Shaping a minibinder against an Rhs family protein

A phenylalanine near the end of a helix is the landmark of this site on an Rhs family protein from Enterobacterales. It belongs to a greasy patch bordered by arginines, and the binder facing it is a helical miniprotein of 64 residues.

Target sequence, possibly one domain of the protein: MPDPLGIQGGENLYAYVKNPLSWIDPIGLKGGLNPYGYAHNPSKWVDPYGLAGGVGNKGDANLKQTGGRQVLDPDSLAGWEKAPKFYDKIRADPTDIPTIATNTGWKESHIARIKDHVFFKEHQLRDGIGRFDADPEIVNSWERLKRGDHVKSDFDLLRHEYFESRFEGIFRTDYDTAHKAAVRSGRDWNP

Starting binder: QSEYYKLLLELFKKYGFSSKDFKKFLKKFGIKSEKDAEKFAIGIVGFLLDDDEDDLKKFLKKLR

The two are predicted to dock like this:
């Protein structure tokens, strides 16, 4: 099915990019965007078409915000020292993408893009080109998503990383620029 | 000159717009400041789906 908006995940009544006017003015004319909404109330950015993982909004109404099960202690040196090996295990895992997609209702292609961004891709960092340093909070979140006992902040991670990846890809920026844009869009992550 | 102005200009050049066309676009959509450019760049990313470059190309071509 040729679907330029990626509506291969089923029935999306907003599906077609046949109304270019809704795309031409994402800032000022009418596209459901309020430029000051990003600055005054960052959490008010809403994906009006549900296109960048809107299933997360459907399934997380009853979830705790934070405080899920941890496999690493992010407040200890040991947790930080162990995180690189967990990243290696995640990189080698052929099952996490479809499992997380099933558990969250996100498209596999979106989870795959997030996995590539977080664990594989080399970024323009302040100190040079490289993969992100391993972070035990990300390990804990990825493992919760895979087990299906995730919390609301784990969806925040998915939204943050997906937007950041798209921004980097479209505009070919360094990491700091894409990260700041993700935060400015209201897609912050606070585990 | 600004970071987001430059990002938008380079994106438009990638898809075949001249600097003159880009300047007309800025005027048409009232993009007068780095803050306007930032919001527009963020808005573009927020509406795109599934890495579909064809939709981005179609969107930008309709601005001509």
């Amino acid at each position: 099915m040729p679907d330029p908006l990626g509506i291969q995940g089923g029935e999306n009544l907003y599906a077609y990019v046949k109304n270019p006017l809704s795309w031409i003015d994402p800032i000022g004319l009418k596209g459901g965007l309020n430029p000051y909404g990003y600055a005054h109330n960052p959490s008010k950015w809403v994906d009006p078409y549900g296109l960048a993982g809107g299933v997360g909004n459907k399934g997380d109404a009853n979830l705790k915000q934070t405080g899920g099960r941890q496999v690493l202690d992010p407040d200890s040196l040991a947790g930080w020292e162990k995180a690189p090996k967990f990243y290696d295990k995640i990189r080698a895992d052929p099952t996490d993408i479809p499992t997380i997609a099933t558990n969250t209702g996100w498209k596999e292609s979106h989870i795959a893009r997030i996995k590539d961004h977080v664990f594989f891709k080399e970024h323009q960092l302040r100190d040079g080109i490289g993969r992100f340093d391993a972070d035990p909070e990300i390990v804990n979140s990825w493992e919760r998503l895979k087990r299906g006992d995730h919390v609301k902040s784990d969806f925040d991670l998915l939204r943050h990383e997906y937007f950041e990846s798209r921004f980097e890809g479209i505009f070919r920026t360094d990491y700091d620029t894409a990260h700041k844009a993700a935060v400015r869009s209201g897609r912050d992550w606070n585990p | 000159q600004s970071e987001y102005y430059k990002l938008l200009l380079e994106l438009f050049k990638k898809y075949g717009f001249s600097s003159k066309d880009f300047k007309k676009f800025l005027k048409k959509f009232g993009i007068k400041s780095e803050k306007d450019a930032e919001k527009f760049a963020i808005g573009i990313v927020g509406f795109l789906l599934d890495d579909d470059e064809d939709d981005l190309k179609k969107f930008l071509k309709k601005l001509r």

Nothing here has been assayed: every structure and every effect on binding is a model's prediction. Each step edits the best design so far, the current lead, and is compared with it.

Step 1. K39P edits the binder's third helix, where K39 hydrogen-bonds to the backbone of target P35. When introduced into this binder, K39P is predicted to impair binding severely. The variant has no reliable placement on the target and is dropped. Proline cannot make that bond and probably disturbs the helix too.

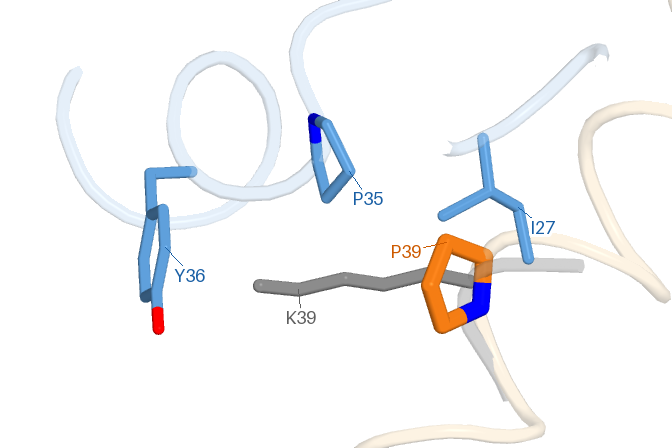
K39P on the earlier pose near target I27, P35 and Y36, with the old side chain gray, the new one orange and target residues blue. Each close-up shows one of several predicted models, with close polar atoms joined by dashes; the description keeps to bonds found in a majority of the models.

Step 2. S2N/K6N changes an N-terminal loop residue and one in helix 1, neither in steady contact with the target. Model output for S2N/K6N: improved binding, making this the current lead. The asparagines form no lasting contacts either, but the binder shifts and its F47 trades target W23 for L51. The contacts don't explain the gain or say which edit matters.

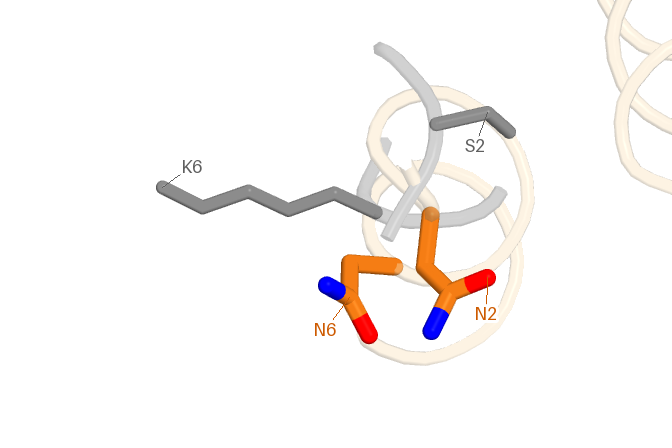
S2N/K6N, with no target residue close enough to draw.

Step 3. F29H/A41E replaces F29 in helix 2, which rests on target Y49, and A41 in helix 3, which sits against target F171. The model suggests that the pair leaves affinity far lower than before. No dependable pose emerges, and the lead stands. Burying a carboxylate against an aromatic ring is likely costly, though the histidine may share the blame.

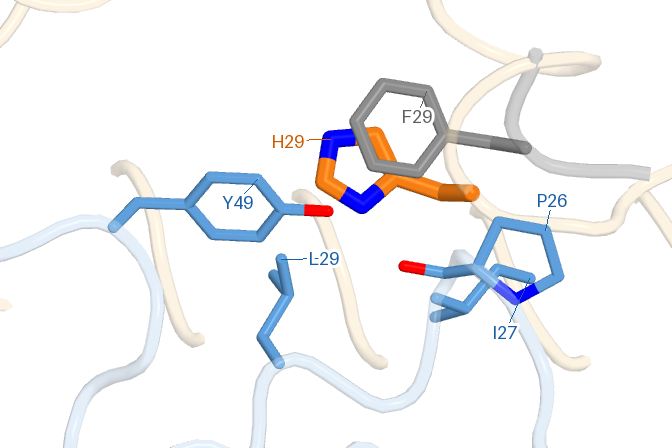
F29H on the earlier pose, near target P26, I27, L29 and Y49.

Step 4. K39M/A41D alters K39, now without a steady partner, and A41, which touches target F171. With K39M/A41D, the binder's predicted hold loosens drastically. The model cannot place it with confidence, and both edits are discarded. Another acid at 41 points to trouble with charge beside F171, although neither acid is tested alone.

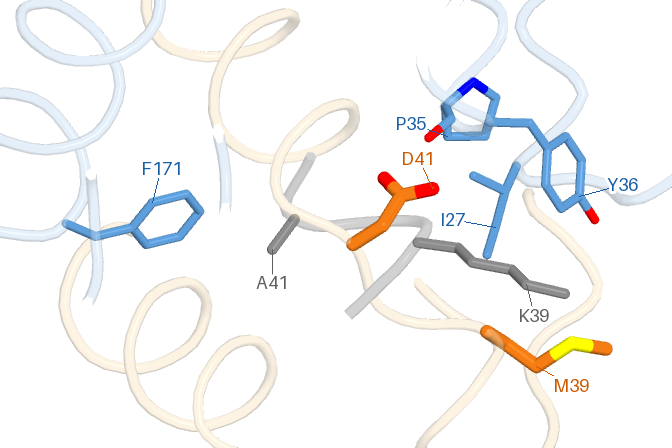
K39M/A41D on the earlier pose, near target P35, Y36 and F171.

Step 5. L48M changes a helix 3 leucine whose backbone hydrogen-bonds to target R166. The prediction for L48M: a worse binder, so leucine stays. The backbone bond survives, but the pose moves and neighboring L49 loses its packing against target F163 and R166. Branched leucine may seat this end of the helix better than flexible methionine.

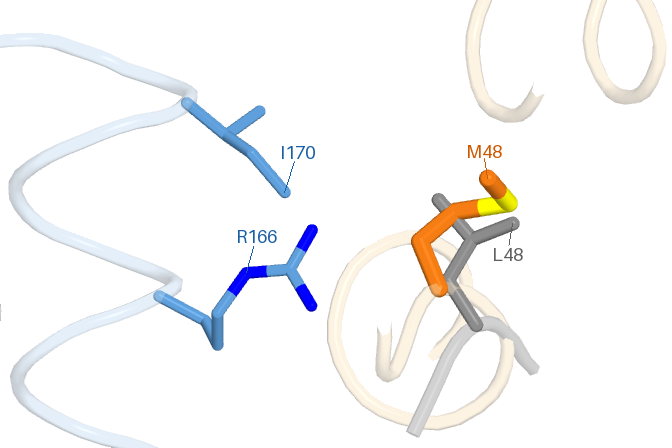
L48M with target R166 and I170.

Step 6. G43V adds a side chain at a helix 3 position with no steady target contact. The modelled interaction between the target and the G43V variant suffers, and glycine is kept. Valine reaches target Y49 and new contacts form elsewhere, including a salt bridge from binder E10 to target R172. But helix 1 loses contacts with target I170, T173 and T177, suggesting that the extra bulk nudges the binder off a better seat.

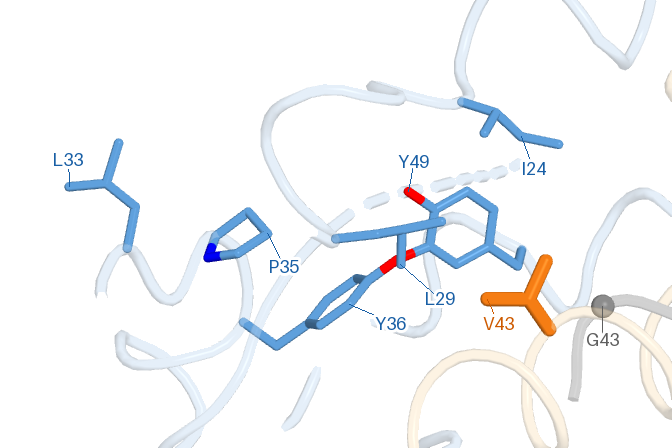
G43V among target I24, L29, L33, P35, Y36 and Y49.

Step 7. L49K/F59I replaces two hydrophobic residues. L49 lies against target Y162, F163 and R166, with a backbone hydrogen bond to Y162, while F59 in helix 4 touches target L51. When introduced together, these edits greatly impair predicted binding and are set aside. K49 only grazes R166, I59 has no steady partner, and binder L11 loses target I170. Lysine seems ill suited to an aromatic patch beside an arginine, but losing F59 could also count.

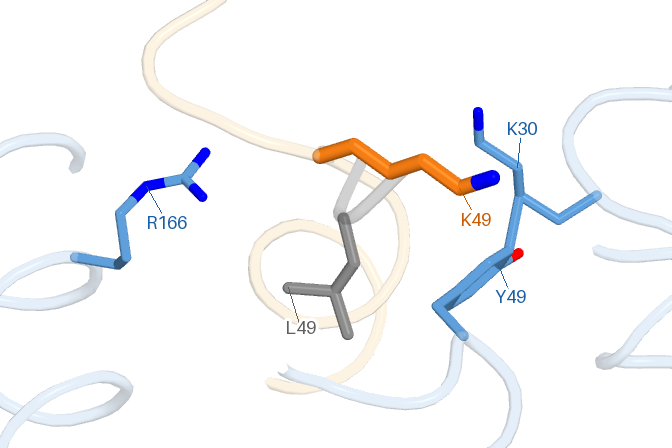
L49K with target K30, Y49 and R166.

Step 8. L7F enlarges a helix 1 leucine that fits against target F171 and T173. Model output for L7F: severely impaired binding. No trustworthy pose is found, so L7 remains. Both side chains are hydrophobic, so the likely problem is shape, with too little room for a rigid ring.

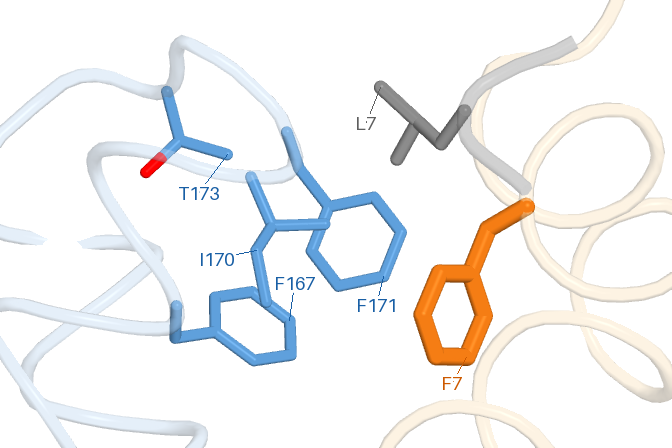
L7F with target F167, I170, F171 and T173.

Step 9. G46E edits a helix 3 glycine that just brushes target F163. The model suggests that G46E leaves affinity higher than before, and it joins the current lead. The glutamate lies along target F163 and R187 and forms a salt bridge with R187, while the backbones of binder L49 and D51 gain hydrogen bonds to target R166. It plausibly fills empty space and brings its charge to a ready partner.

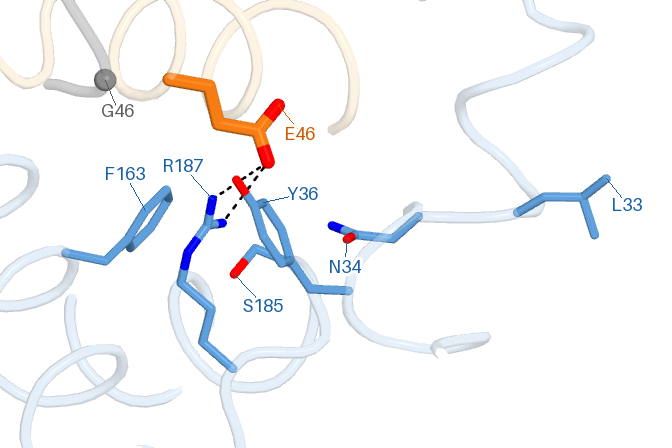
G46E with target F163, S185, R187 and nearby L33, N34 and Y36.

Step 10. S19D changes a helix 2 serine with no lasting target contact. With S19D, the binder's predicted hold is essentially unchanged, and the lead keeps its serine. The aspartate finds no partner either, as fits a position outside the interface.

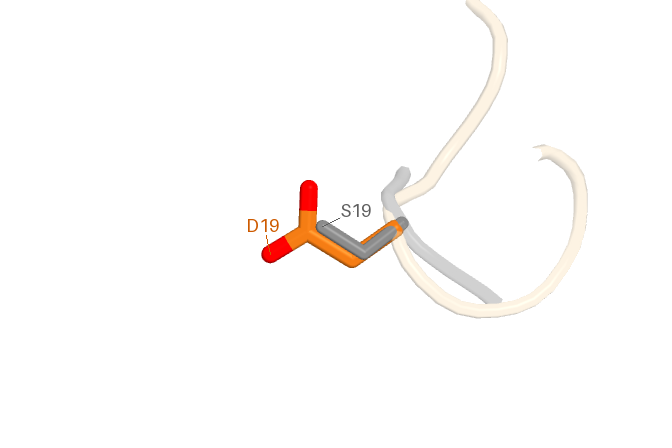
S19D, with no target residue within drawing range.

Step 11. I44G removes a helix 3 side chain that has no steady contact with the target. The computed verdict on I44G: a worse binder, which is not kept. Glycine makes no contact, and binder E38 loses its packing against target R184 as the pose shifts. The cost is probably indirect, since glycine favors helices poorly and offers the binder's fold no side chain.

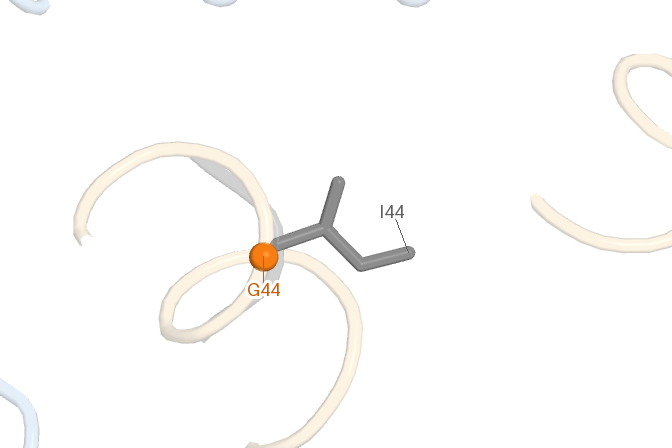
I44G, with no target residue near enough to show.

Step 12. Y4F/A41I edits Y4 in helix 1, which leans on target F167, and A41, which meets target F171. The predicted interaction between the target and this variant suffers, so the lead is retained. Both new residues touch more: F4 adds target T177, K180 and A181, and I41 adds F167. Yet binder L7 and L8 lose F171, and V45 loses target R166. A larger residue at 41 may crowd out its neighbors, though the two edits cannot be separated.

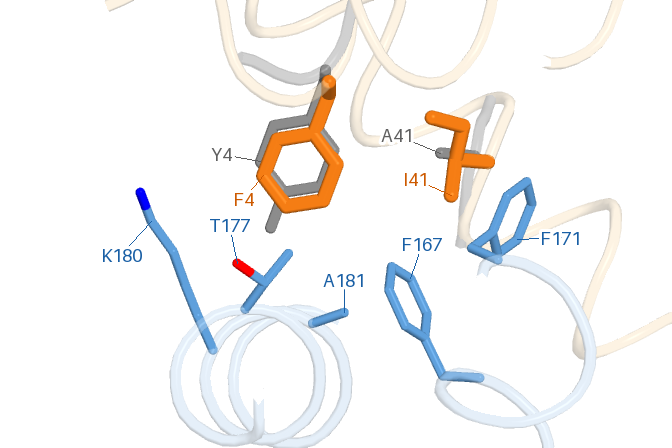
Y4F/A41I with target F167, F171, T177, K180 and A181.

Step 13. K14R swaps a helix 1 lysine that sits near the like charge of target R172. When introduced into this binder, K14R improves predicted binding and enters the current lead. The arginine hydrogen-bonds to the backbone of target I170 and rests against R172. The charges still match, but the added bond and the packing of arginine's flat tip apparently outweigh the repulsion.

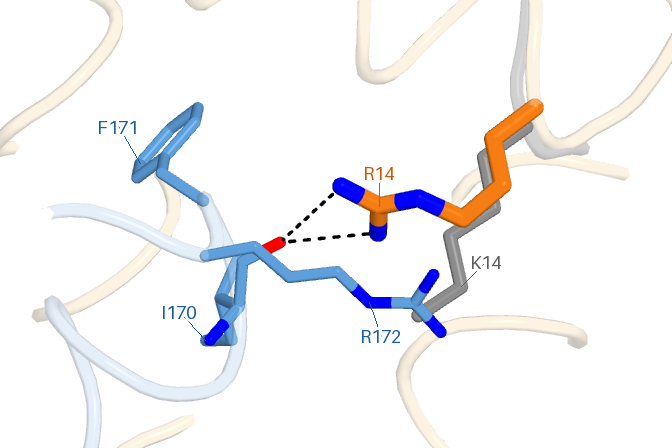
K14R with target I170, F171 and R172.

Step 14. L8Y/L11S/E53Y changes two helix 1 leucines, both on target F171 and L11 also on I170, plus a helix 4 glutamate that skims target G169. Model output for the trio: greatly impaired binding, and none is carried forward. Y8 still meets F171 and the backbone of Y53 bonds to target R166, but S11 loses I170 and hardly reaches F171. Despite extra packing from helix 3, uncovering this greasy patch is a likely cause, though no edit is isolated.

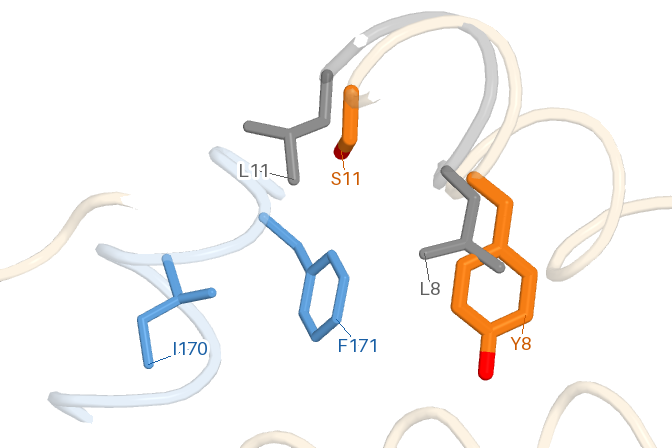
L11S and L8Y with target I170 and F171.

Step 15. E38A trims a helix 3 glutamate that lies against target R184 and forms a salt bridge with it. The model suggests that E38A leaves affinity about where it was, so E38 stays. Alanine still touches R184, binder Y4 now reaches it, and V45 and L48 pick up target I170. Either the bridge is worth little or this packing compensates.

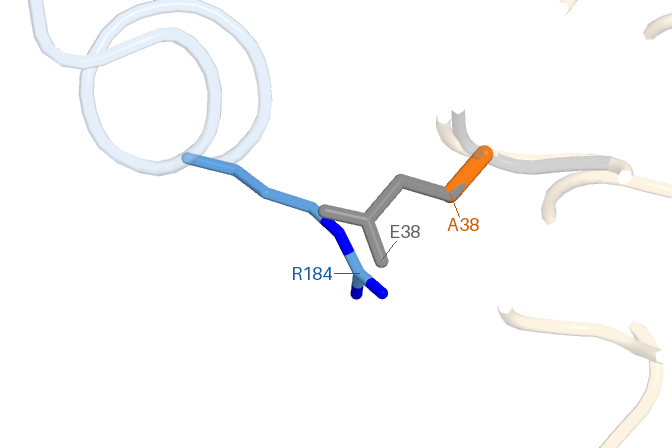
E38A with target R184.

Step 16. L9Y/I44F puts rings at L9 in helix 1, which has no steady target contact, and I44, which now grazes target F171. With L9Y/I44F, the modelled hold is much the same, and the lead stands. Y9 finds no partner and F44 only brushes target I170 and F171, while binder V45 and L48 gain I170. Both positions seem to have room for bulk.

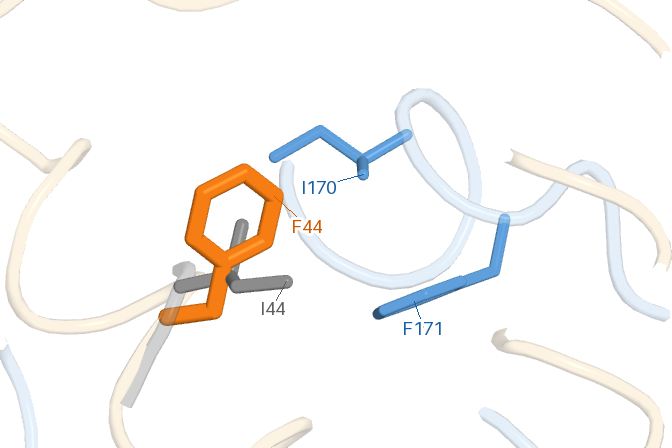
I44F with target I170 and F171.

Step 17. E53G strips the helix 4 side chain that lightly touches target G169. The prediction for E53G: no real change in binding, and it is not adopted. The faint contact disappears, suggesting that it contributes little.

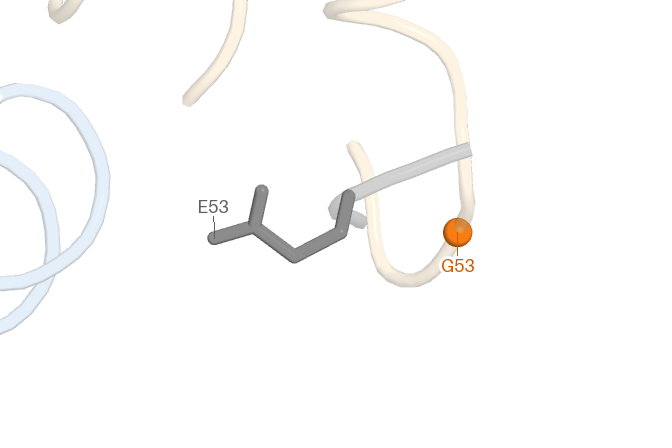
E53G, with no target residue close enough to appear.

Step 18. L9Y/S19D/D51K combines two positions lacking steady target contacts with D51, a loop residue whose backbone bonds to target R166. The computed interaction between the target and this variant benefits, and all three edits are kept. Y9 and D19 stay out of contact, K51 preserves the backbone bond, and binder V45 and L48 gain target I170. Steps 10 and 16 make D51K the tempting explanation, but it is never tried alone. The same I170 packing also appears in steps with no gain, so the contacts leave the cause open.

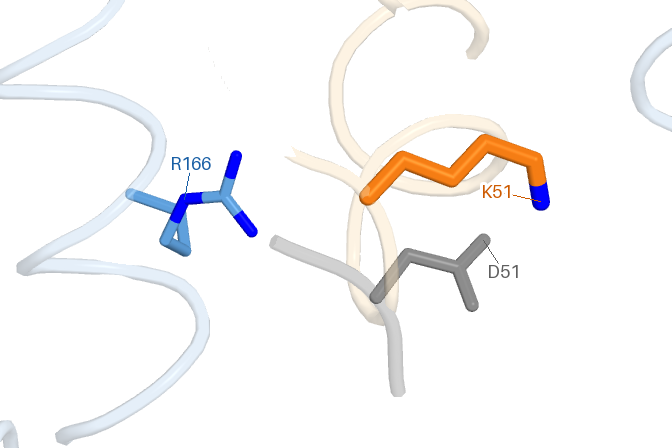
D51K with target R166.

That variant is the best overall. It carries S2N/K6N/L9Y/K14R/S19D/G46E/D51K, has a confidently modelled interface, and is predicted to bind far better than the start.

Final binder: QNEYYNLLYELFKRYGFSDKDFKKFLKKFGIKSEKDAEKFAIGIVEFLLDKDEDDLKKFLKKLR

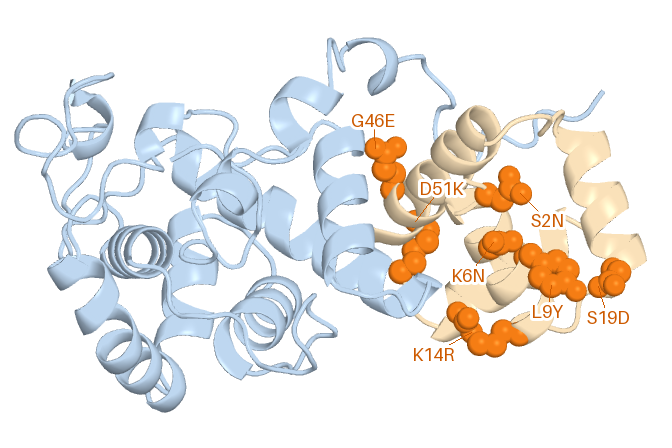
The final complex, with the target pale blue, the binder pale orange and side chains that differ from the start as orange spheres.

The predictions favor a close-fitting hydrophobic face over target F163, F167, I170 and F171. Helix 1 supplies Y4 and leucines at 7, 8 and 11, and helix 3 supplies a small A41 with I42, V45, L48 and L49. Around the rim, they favor glutamate at binder position 46 for target R187 and arginine at 14 for the backbone of target I170. The binder's backbone at 48, 49 and 51 bonds to target R166, while E38's bridge to target R184 looks dispensable.

They disfavor a ring at binder position 7, methionine at 48, valine at 43, proline at 39 and glycine at 44. Less certainly, because these edits come in combinations, they argue against charge or bulk at 41 and against polar replacements for L11 and L49.